# Designing a minibinder against a Sphingobacterium DUF4783 protein

The target was a DUF4783 domain-containing protein from Sphingobacterium.

Target sequence: MRISANNIDKNSLPRYESSLFISDINDALMLQLKAGNAKNIARHFATNVTLSILSEDGQYSKFQAEMLLESFFSKNKPGAVKLIQKITNKTNYSYYVYQLTSNKNLFRVFVKISSAKSTQTIEEFRVEKQASK

Starting binder sequence: GFEFEIDEDFVREYKGEDGRIELQRLVRENMMMARSMMESDEDFTEEERREMLELFDEVRRRLERLIRELQ

Computed backbone of the complex, before any changes:
Amino acid sequence: MRISANNIDKNSLPRYESSLFISDINDALMLQLKAGNAKNIARHFATNVTLSILSEDGQYSKFQAEMLLESFFSKNKPGAVKLIQKITNKTNYSYYVYQLTSNKNLFRVFVKISSAKSTQTIEEFRVEKQASK
Amino acid sequence: GFEFEIDEDFVREYKGEDGRIELQRLVRENMMMARSMMESDEDFTEEERREMLELFDEVRRRLERLIRELQ
């Protein structure tokens, strides 16, 4: 299912001209994952985030997590991103699973997001290498 | 409550053993997510815990059905 299709039908006003107008965190994450923009993703990290990138697991500060994610993207430049699975609680939690393509490699990205008082925060971010098709 | 969505076309892109392996990995990853939520969840009510367990069990059953279809 594609989320962006739901936004197109309703808008008789000027279309969104800037990528800065993102209506939900899934749209933002898909955009920033495809761009490999660790800085913009890290804006959503909790102060201390559970991060697992391939073999580096731990609790990291927001800044440490950003640097680790940037290192991953520098070695694995994204080409395509696809939403595979979404589990949401309307009030509290979202879990997103993405498939990230980088050159010939496939990665599965897991993002746990909590919501509180209009703030969405990434509490857990995991990247695993996926078996080739 | 909780909502679940999965891209079932993702499943059909795999053939044979590779598809089964990747779906089994997804089932394991979902169970790890459920465990993480159960362990970290001082904010969940009893009803929310029950809904979460029922959702992950339904997701597991649906994925296991897809795994069997890839034989």

Every structure and every rise or fall in binding described here was a computational prediction, and none was checked by experiment.

1. The first variant put tyrosine in place of the binder's Phe2 and valine in place of its Asp7, both in loops. Phe2 had rested on target Asn89, while Asp7 had formed a salt bridge with target Lys82 and a backbone hydrogen bond with target Ile84. Predicted affinity was far lower, and the starting sequence remained the working design. No reliable binding pose emerged. Losing the salt bridge was a plausible cause, though the two swaps could not be separated.

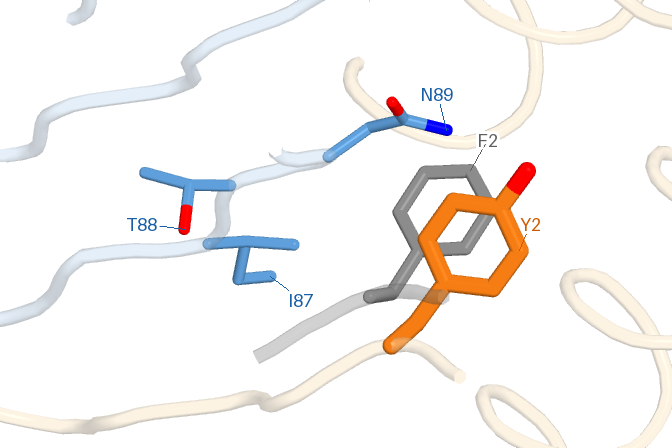
Tyrosine in place of binder Phe2 near target Ile87, Thr88 and Asn89, with the old side chain gray, the new one orange and target residues blue. Dashes in these pictures mark polar contacts in a single prediction; the text follows the consensus of the predictions, so the two can differ.

2. Arginine went in place of Phe4 on the binder's strand, and asparagine in place of Glu22 on its second helix. Phe4 had lain against target Gln85 and Ile87, and Glu22 had paired with target Arg108 and hydrogen-bonded to the backbone of target Ala131. Computed binding went down sharply, and both swaps were dropped. The binder could not be placed with confidence, perhaps because a charge sat poorly against nonpolar Ile87 or because the salt bridge was gone.

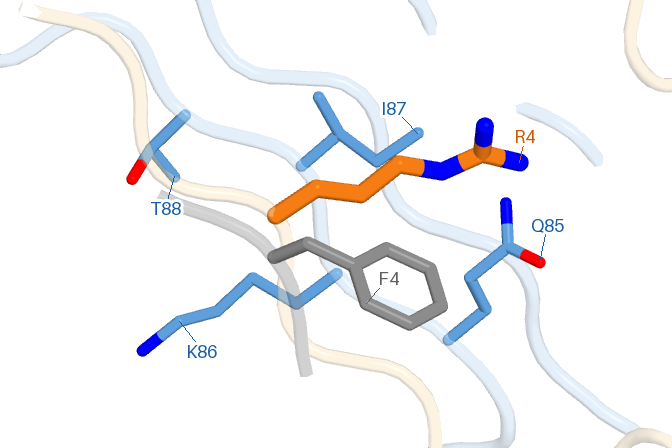
Arginine in place of binder Phe4, beside target Gln85 through Thr88.

3. This binder carried tyrosine in place of Phe2, which had touched target Asn89, and leucine in place of Phe4, which had touched target Gln85 and Ile87. It was a better predicted binder and became the working design. Tyr2 still met Asn89, and Leu4 still met Ile87. Binder Glu3 gained a salt bridge with target Lys86 and contact with target Thr88, and binder Tyr14 gained a hydrogen bond to target Gln99. A smaller hydrophobic side chain may have let the strand settle better, although tyrosine could also have contributed.

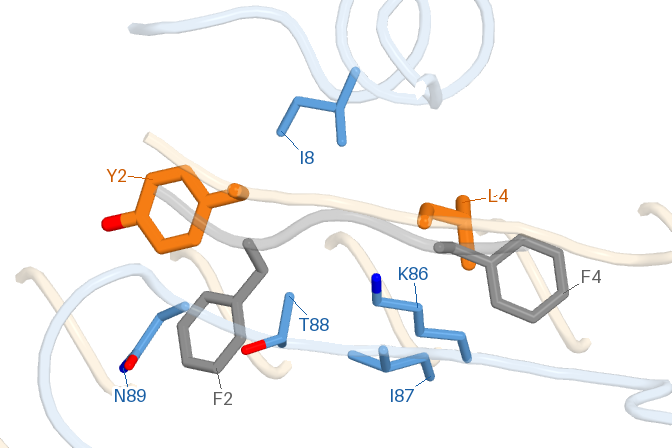
Leucine in place of binder Phe4 and tyrosine in place of Phe2, with target Lys86 through Asn89.

4. Glutamate was tried in place of Asn30 on the binder's second helix, with lysine in place of Leu63 on its third. Asn30 had hydrogen-bonded to target Gln85, which Leu63 had only grazed. The variant badly underperformed the working design in silico and was set aside. It gave no dependable pose. Either new charge may have been costly to bury, at the interface or within the binder's own fold.

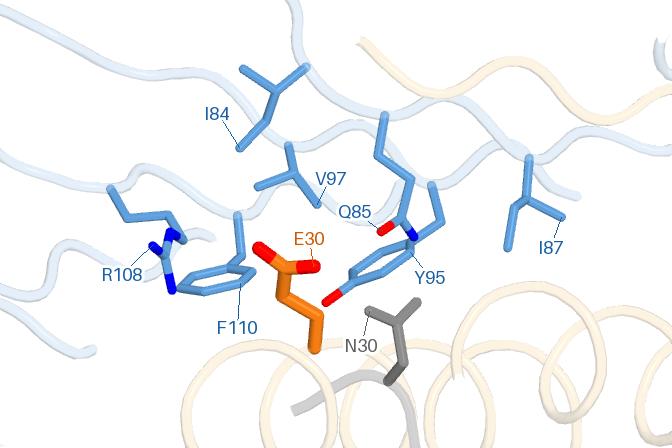
Glutamate in place of binder Asn30, with target residues including Gln85, Val97, Arg108 and Phe110.

5. The binder received serine in place of Gly1 and histidine in place of Glu3. The terminal glycine had brushed target Thr88, Asn89 and Lys90. Glu3, on the strand, had made a salt bridge with target Lys86 and a backbone hydrogen bond with Thr88. The result was a poorer predicted binder, which was not kept. His3 preserved the backbone bond but lost the salt bridge and the packing against both residues, a likely source of the decline. Ser1 lightly touched Lys90.

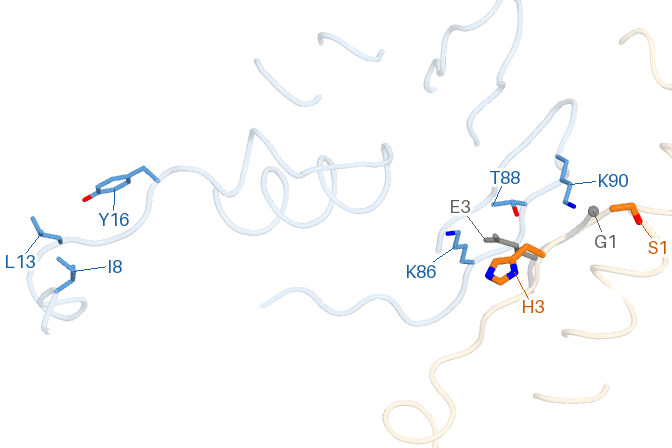
Histidine in place of binder Glu3 and serine in place of Gly1, near target Lys86, Thr88 and Lys90.

6. Next came arginine in place of binder Leu4, which had packed against target Ile87, and methionine in place of binder Glu51, a third-helix residue with no lasting target contact. Predicted affinity was much lower, leaving the working design unchanged. The complex could not be modelled reliably. Arginine at position 4 had now fared badly alongside two different swaps, suggesting that Ile87 needed a nonpolar neighbor.

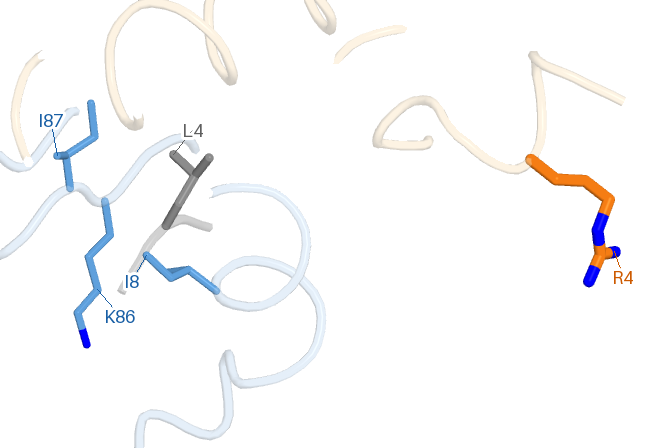
Arginine in place of binder Leu4, with target Ile8, Lys86 and Ile87.

7. Tryptophan went in place of binder Tyr2, and histidine in place of Asp18 on the binder's second helix. The old residues had contacted target Asn89 and Ala131, respectively. Computed binding went down, and neither swap was retained. In a shifted pose, Trp2 spread over target Ile87, Thr88 and Asn89, and His18 reached target Lys133. Binder Glu3 lost its salt bridge to target Lys86, binder Tyr14 lost its bond to target Gln99, and binder Arg25 approached the similarly charged target Arg108. These costs may have outweighed the larger ring's extra contact.

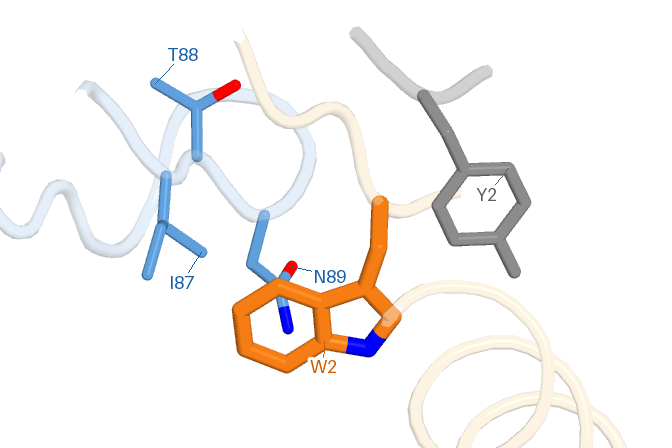
Tryptophan in place of binder Tyr2, beside target Ile87, Thr88 and Asn89.

8. This variant had threonine in place of Ile6, at the end of the binder's strand, and valine in place of the adjacent Asp7. Ile6 had skimmed target Ile84 and Gln85, while Asp7 had paired with target Lys82 and bonded to the Ile84 backbone. It was a far poorer predicted binder and was discarded. No trustworthy pose was found. Valine at position 7 was shared with variant 1, which pointed to the aspartate's charge or loop geometry as important, without clearing the threonine.

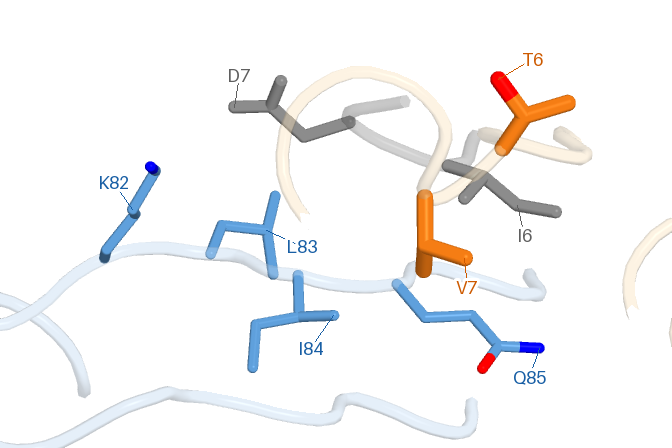
Valine in place of binder Asp7 and threonine in place of Ile6, along target Lys82 through Gln85.

9. Serine in place of binder Gly1 was combined with asparagine in place of binder Asp41. Gly1 had only brushed target Thr88 through Lys90, and Asp41, in a loop, had made no consistent target contact. The variant outperformed the working design in silico and replaced it. Neither position changed its contacts appreciably. Elsewhere, binder Arg25 gained a salt bridge with target Glu128, binder Asn30 a hydrogen bond to target Tyr95, and binder Met37 contact with target Lys112, while binder Met52 left target Asn89. The swapped residues' own contacts did not explain the gain.

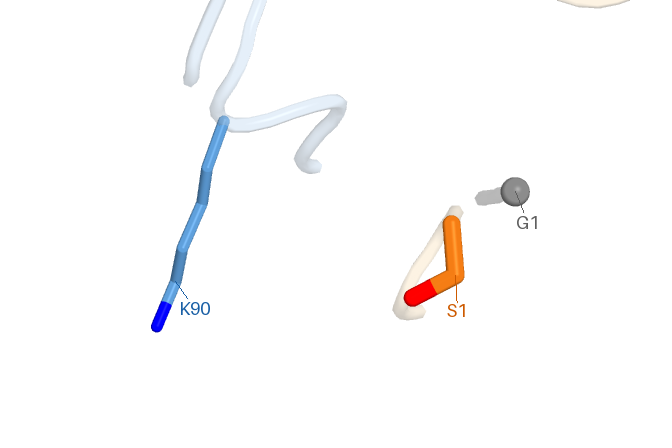
Serine in place of binder Gly1, next to target Lys90.

10. Isoleucine was put in place of Leu26 on the binder's second helix, and aspartate in place of Glu48 on its third. Leu26 had leaned on target Val97 and Arg108, and Glu48 had hydrogen-bonded to target Asn92. Predicted affinity was higher, and both swaps entered the working design. The pose moved, with Ile26 meeting Arg108 and target Gln130 and making a backbone hydrogen bond to Arg108, while Asp48 had no stable partner. Binder Leu4 gained packing on target Gln85 and Ile87, as did binder Phe10 on target Gln99, though binder Glu3 lost its salt bridge. The benefit probably came from this overall reseating, which either swap could have caused.

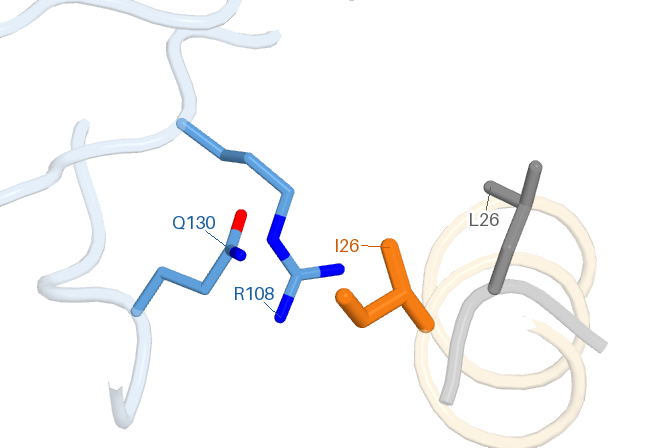
Isoleucine in place of binder Leu26, with target Arg108 and Gln130.

11. The binder took lysine in place of Met37, on its second helix, and tryptophan in place of Asn41. Met37 had nestled among target Tyr95, Phe110, Lys112 and Glu124. In the reseated pose, Asn41 had touched target Tyr93 and hydrogen-bonded to Tyr95 and Lys112. Computed binding went down steeply, and the working design stood. Lys37 kept only Tyr95 of those former neighbors and lay against positively charged target Arg126. Trp41 touched Tyr93 and Lys112 without the hydrogen bonds. Charge repulsion, reduced packing and lost polar bonds could all have contributed.

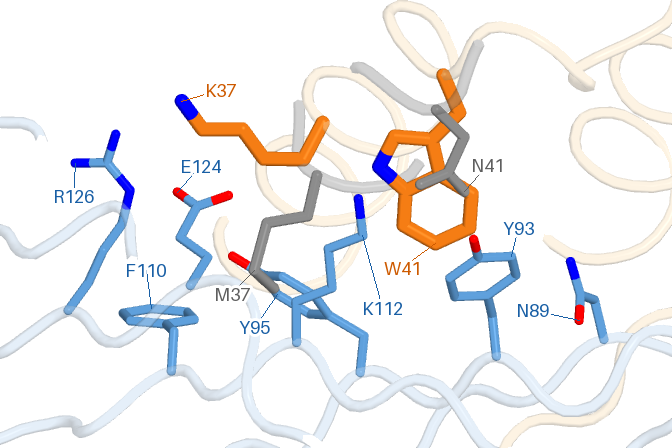
Lysine in place of binder Met37 and tryptophan in place of Asn41, among target Tyr93, Tyr95, Phe110, Lys112, Glu124 and Arg126.

12. Leucine went in place of Ala34 on the binder's second helix, and phenylalanine in place of Leu66 on its third. Ala34 had scarcely reached target Ile87, and Leu66 had no regular target contact. This much poorer predicted binder was not carried forward. Neither new residue engaged the target steadily, yet the pose shifted. Binder Ile26 lost its packing on target Arg108 and Gln130, although binder Glu22 gained a salt bridge with Arg108. The added bulk may have altered how the helices fitted together.

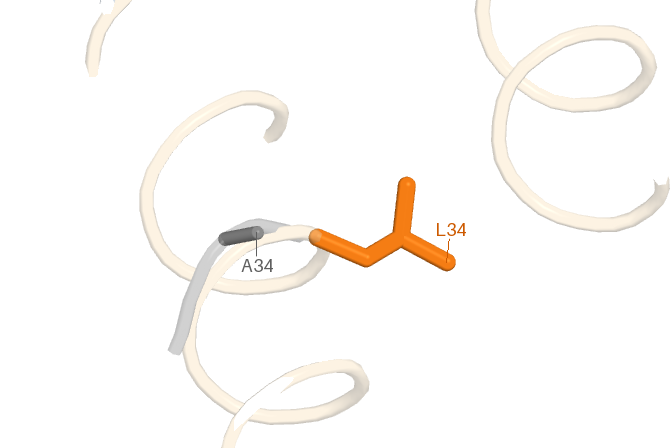
Leucine in place of binder Ala34, with no target residue near enough to be drawn.

13. Glutamate was placed in the binder in place of Tyr2, which had rested on target Asn89, and glutamine in place of Glu51, which had lacked a steady partner. Predicted affinity was essentially unchanged, so the working design was kept. Glu2 touched Asn89 and target Lys90, and Gln51 grazed Lys90. Binder Glu3 regained its salt bridge with target Lys86, while binder Met38 lost contact with target Ile87. Gains and losses seemed to cancel, and position 2 apparently did not require a ring.

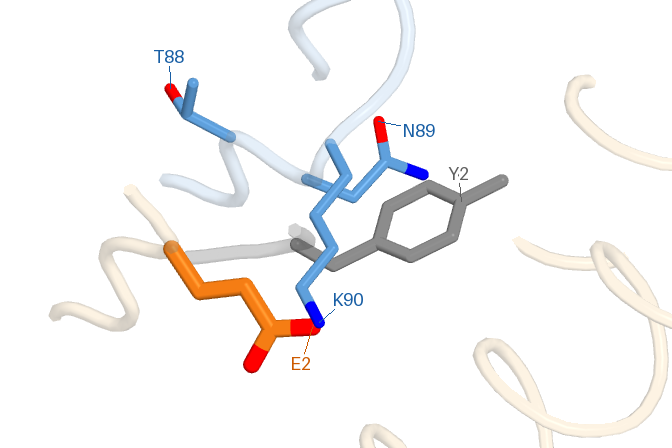
Glutamate in place of binder Tyr2, near target Thr88, Asn89 and Lys90.

14. The swaps were threonine in place of Glu13, on the binder's first helix, and valine in place of binder Asn41. Glu13 had formed a salt bridge with target Lys82, and Asn41 had touched target Tyr93 and bonded to target Tyr95 and Lys112. In silico, the variant underperformed by a wide margin and was dropped. Thr13 made no sustained contact, and Val41 kept only Tyr93. The loss of polar interactions at either site, or both, was the likely cause.

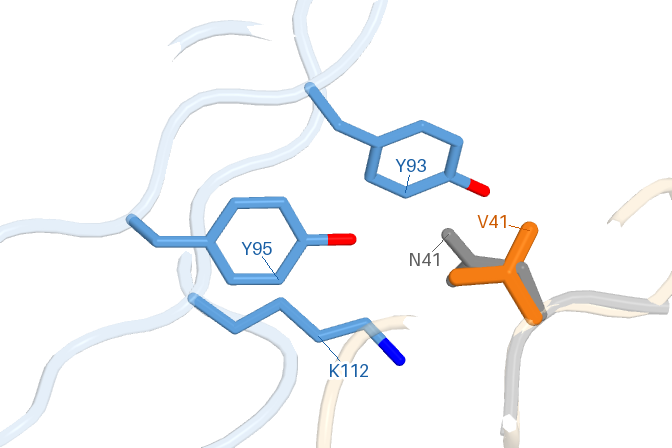
Valine in place of binder Asn41, with target Tyr93, Tyr95 and Lys112.

15. The binder's second helix received tryptophan in place of Ile26 and asparagine in place of Met37. Ile26 had packed against target Arg108 and Gln130, and Met37 against target Tyr95, Phe110, Lys112 and Glu124. Computed binding fell far below that of the working design, which was retained. No pose was certain enough to interpret. Tryptophan may have been too bulky for its site, and asparagine too short and polar to stand in for methionine.

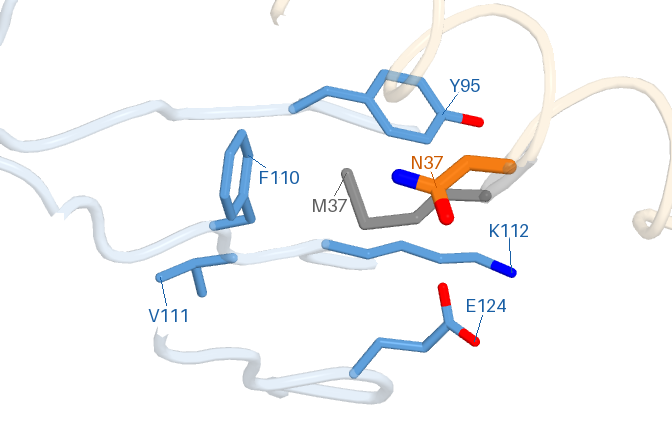
Asparagine in place of binder Met37, with target Tyr95, Phe110, Lys112 and Glu124.

16. Asparagine in place of binder Leu4 was paired with phenylalanine in place of binder Asn41. Leu4 had covered target Gln85 and Ile87, and Asn41 had engaged target Tyr93, Tyr95 and Lys112. Predicted affinity was far lower, and neither swap was adopted. The binder's placement was unresolved. The result fitted earlier hints that position 4 favored a hydrophobic side chain and position 41 a small polar one.

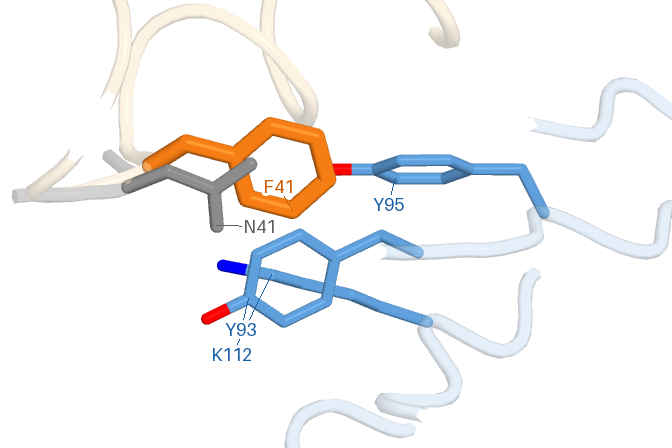
Phenylalanine in place of binder Asn41, beside target Tyr93, Tyr95 and Lys112.

17. Leucine went in place of binder Asn30, and glutamine in place of binder Met37. Asn30 had by now lain against target Val97 and Phe110 and hydrogen-bonded to target Arg108, while Met37 had occupied the patch around target Tyr95 and Phe110. The variant was a much poorer predicted binder and was set aside. It produced no credible pose. Leucine could not supply a side-chain hydrogen bond, and glutamine, though similar to methionine in length, was perhaps too polar for the aromatic patch.

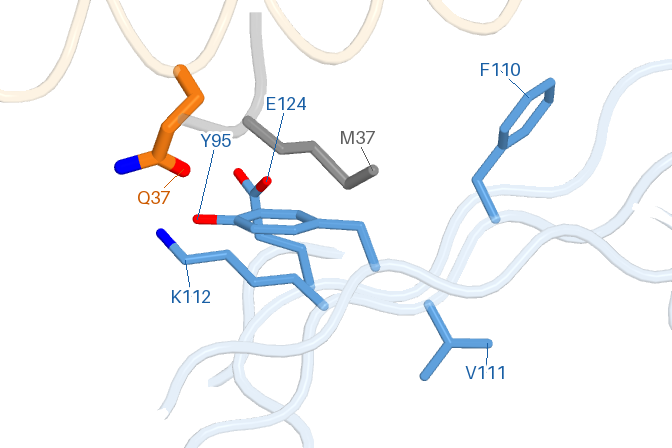
Glutamine in place of binder Met37, among target Tyr95, Phe110, Lys112 and Glu124.

The best design overall was variant 10, a far better predicted binder than the start, with a confidently modelled interface. It carried serine in place of Gly1, tyrosine in place of Phe2, leucine in place of Phe4, isoleucine in place of Leu26, asparagine in place of Asp41 and aspartate in place of Glu48.

Final binder sequence: SYELEIDEDFVREYKGEDGRIELQRIVRENMMMARSMMESNEDFTEEDRREMLELFDEVRRRLERLIRELQ

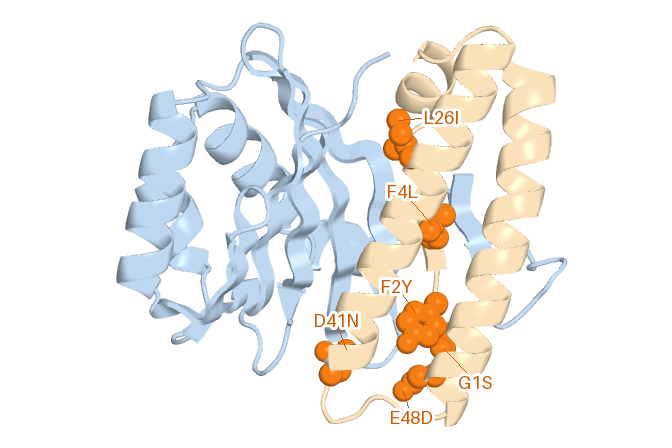
The whole final complex, with the target pale blue, the binder pale orange and side chains that differ from the start as orange spheres.

Because swaps came in pairs, preferences at single positions remained inferences. The predictions favored a binder whose opening segment paired with a target strand, through backbone hydrogen bonds from binder Ser1, Glu3, Glu5 and Asp7 to target Lys90, Thr88, Lys86 and Ile84, respectively. They favored a hydrophobic residue such as leucine at binder position 4, against target Ile87, and acidic residues at positions 3, 7 and 13, near target Lys86 and Lys82. Binder position 2 was more permissive, accommodating tyrosine or glutamate.

Along the binder's second helix and the following loop, the predictions favored isoleucine at 26 and asparagine at 30, both beside target Arg108, and methionine at 37 against target Tyr95 and Phe110. At 41 they favored asparagine, able to hydrogen-bond to target Tyr95 and Lys112. They disfavored variants with charged or polar residues at binder positions 4 or 37, valine at 7, glutamate or leucine at 30, hydrophobic residues at 41, or added bulk at 26 or at 34 and 66 together. The computed gains all came from modest swaps that kept nonpolar contacts nonpolar and polar sites polar.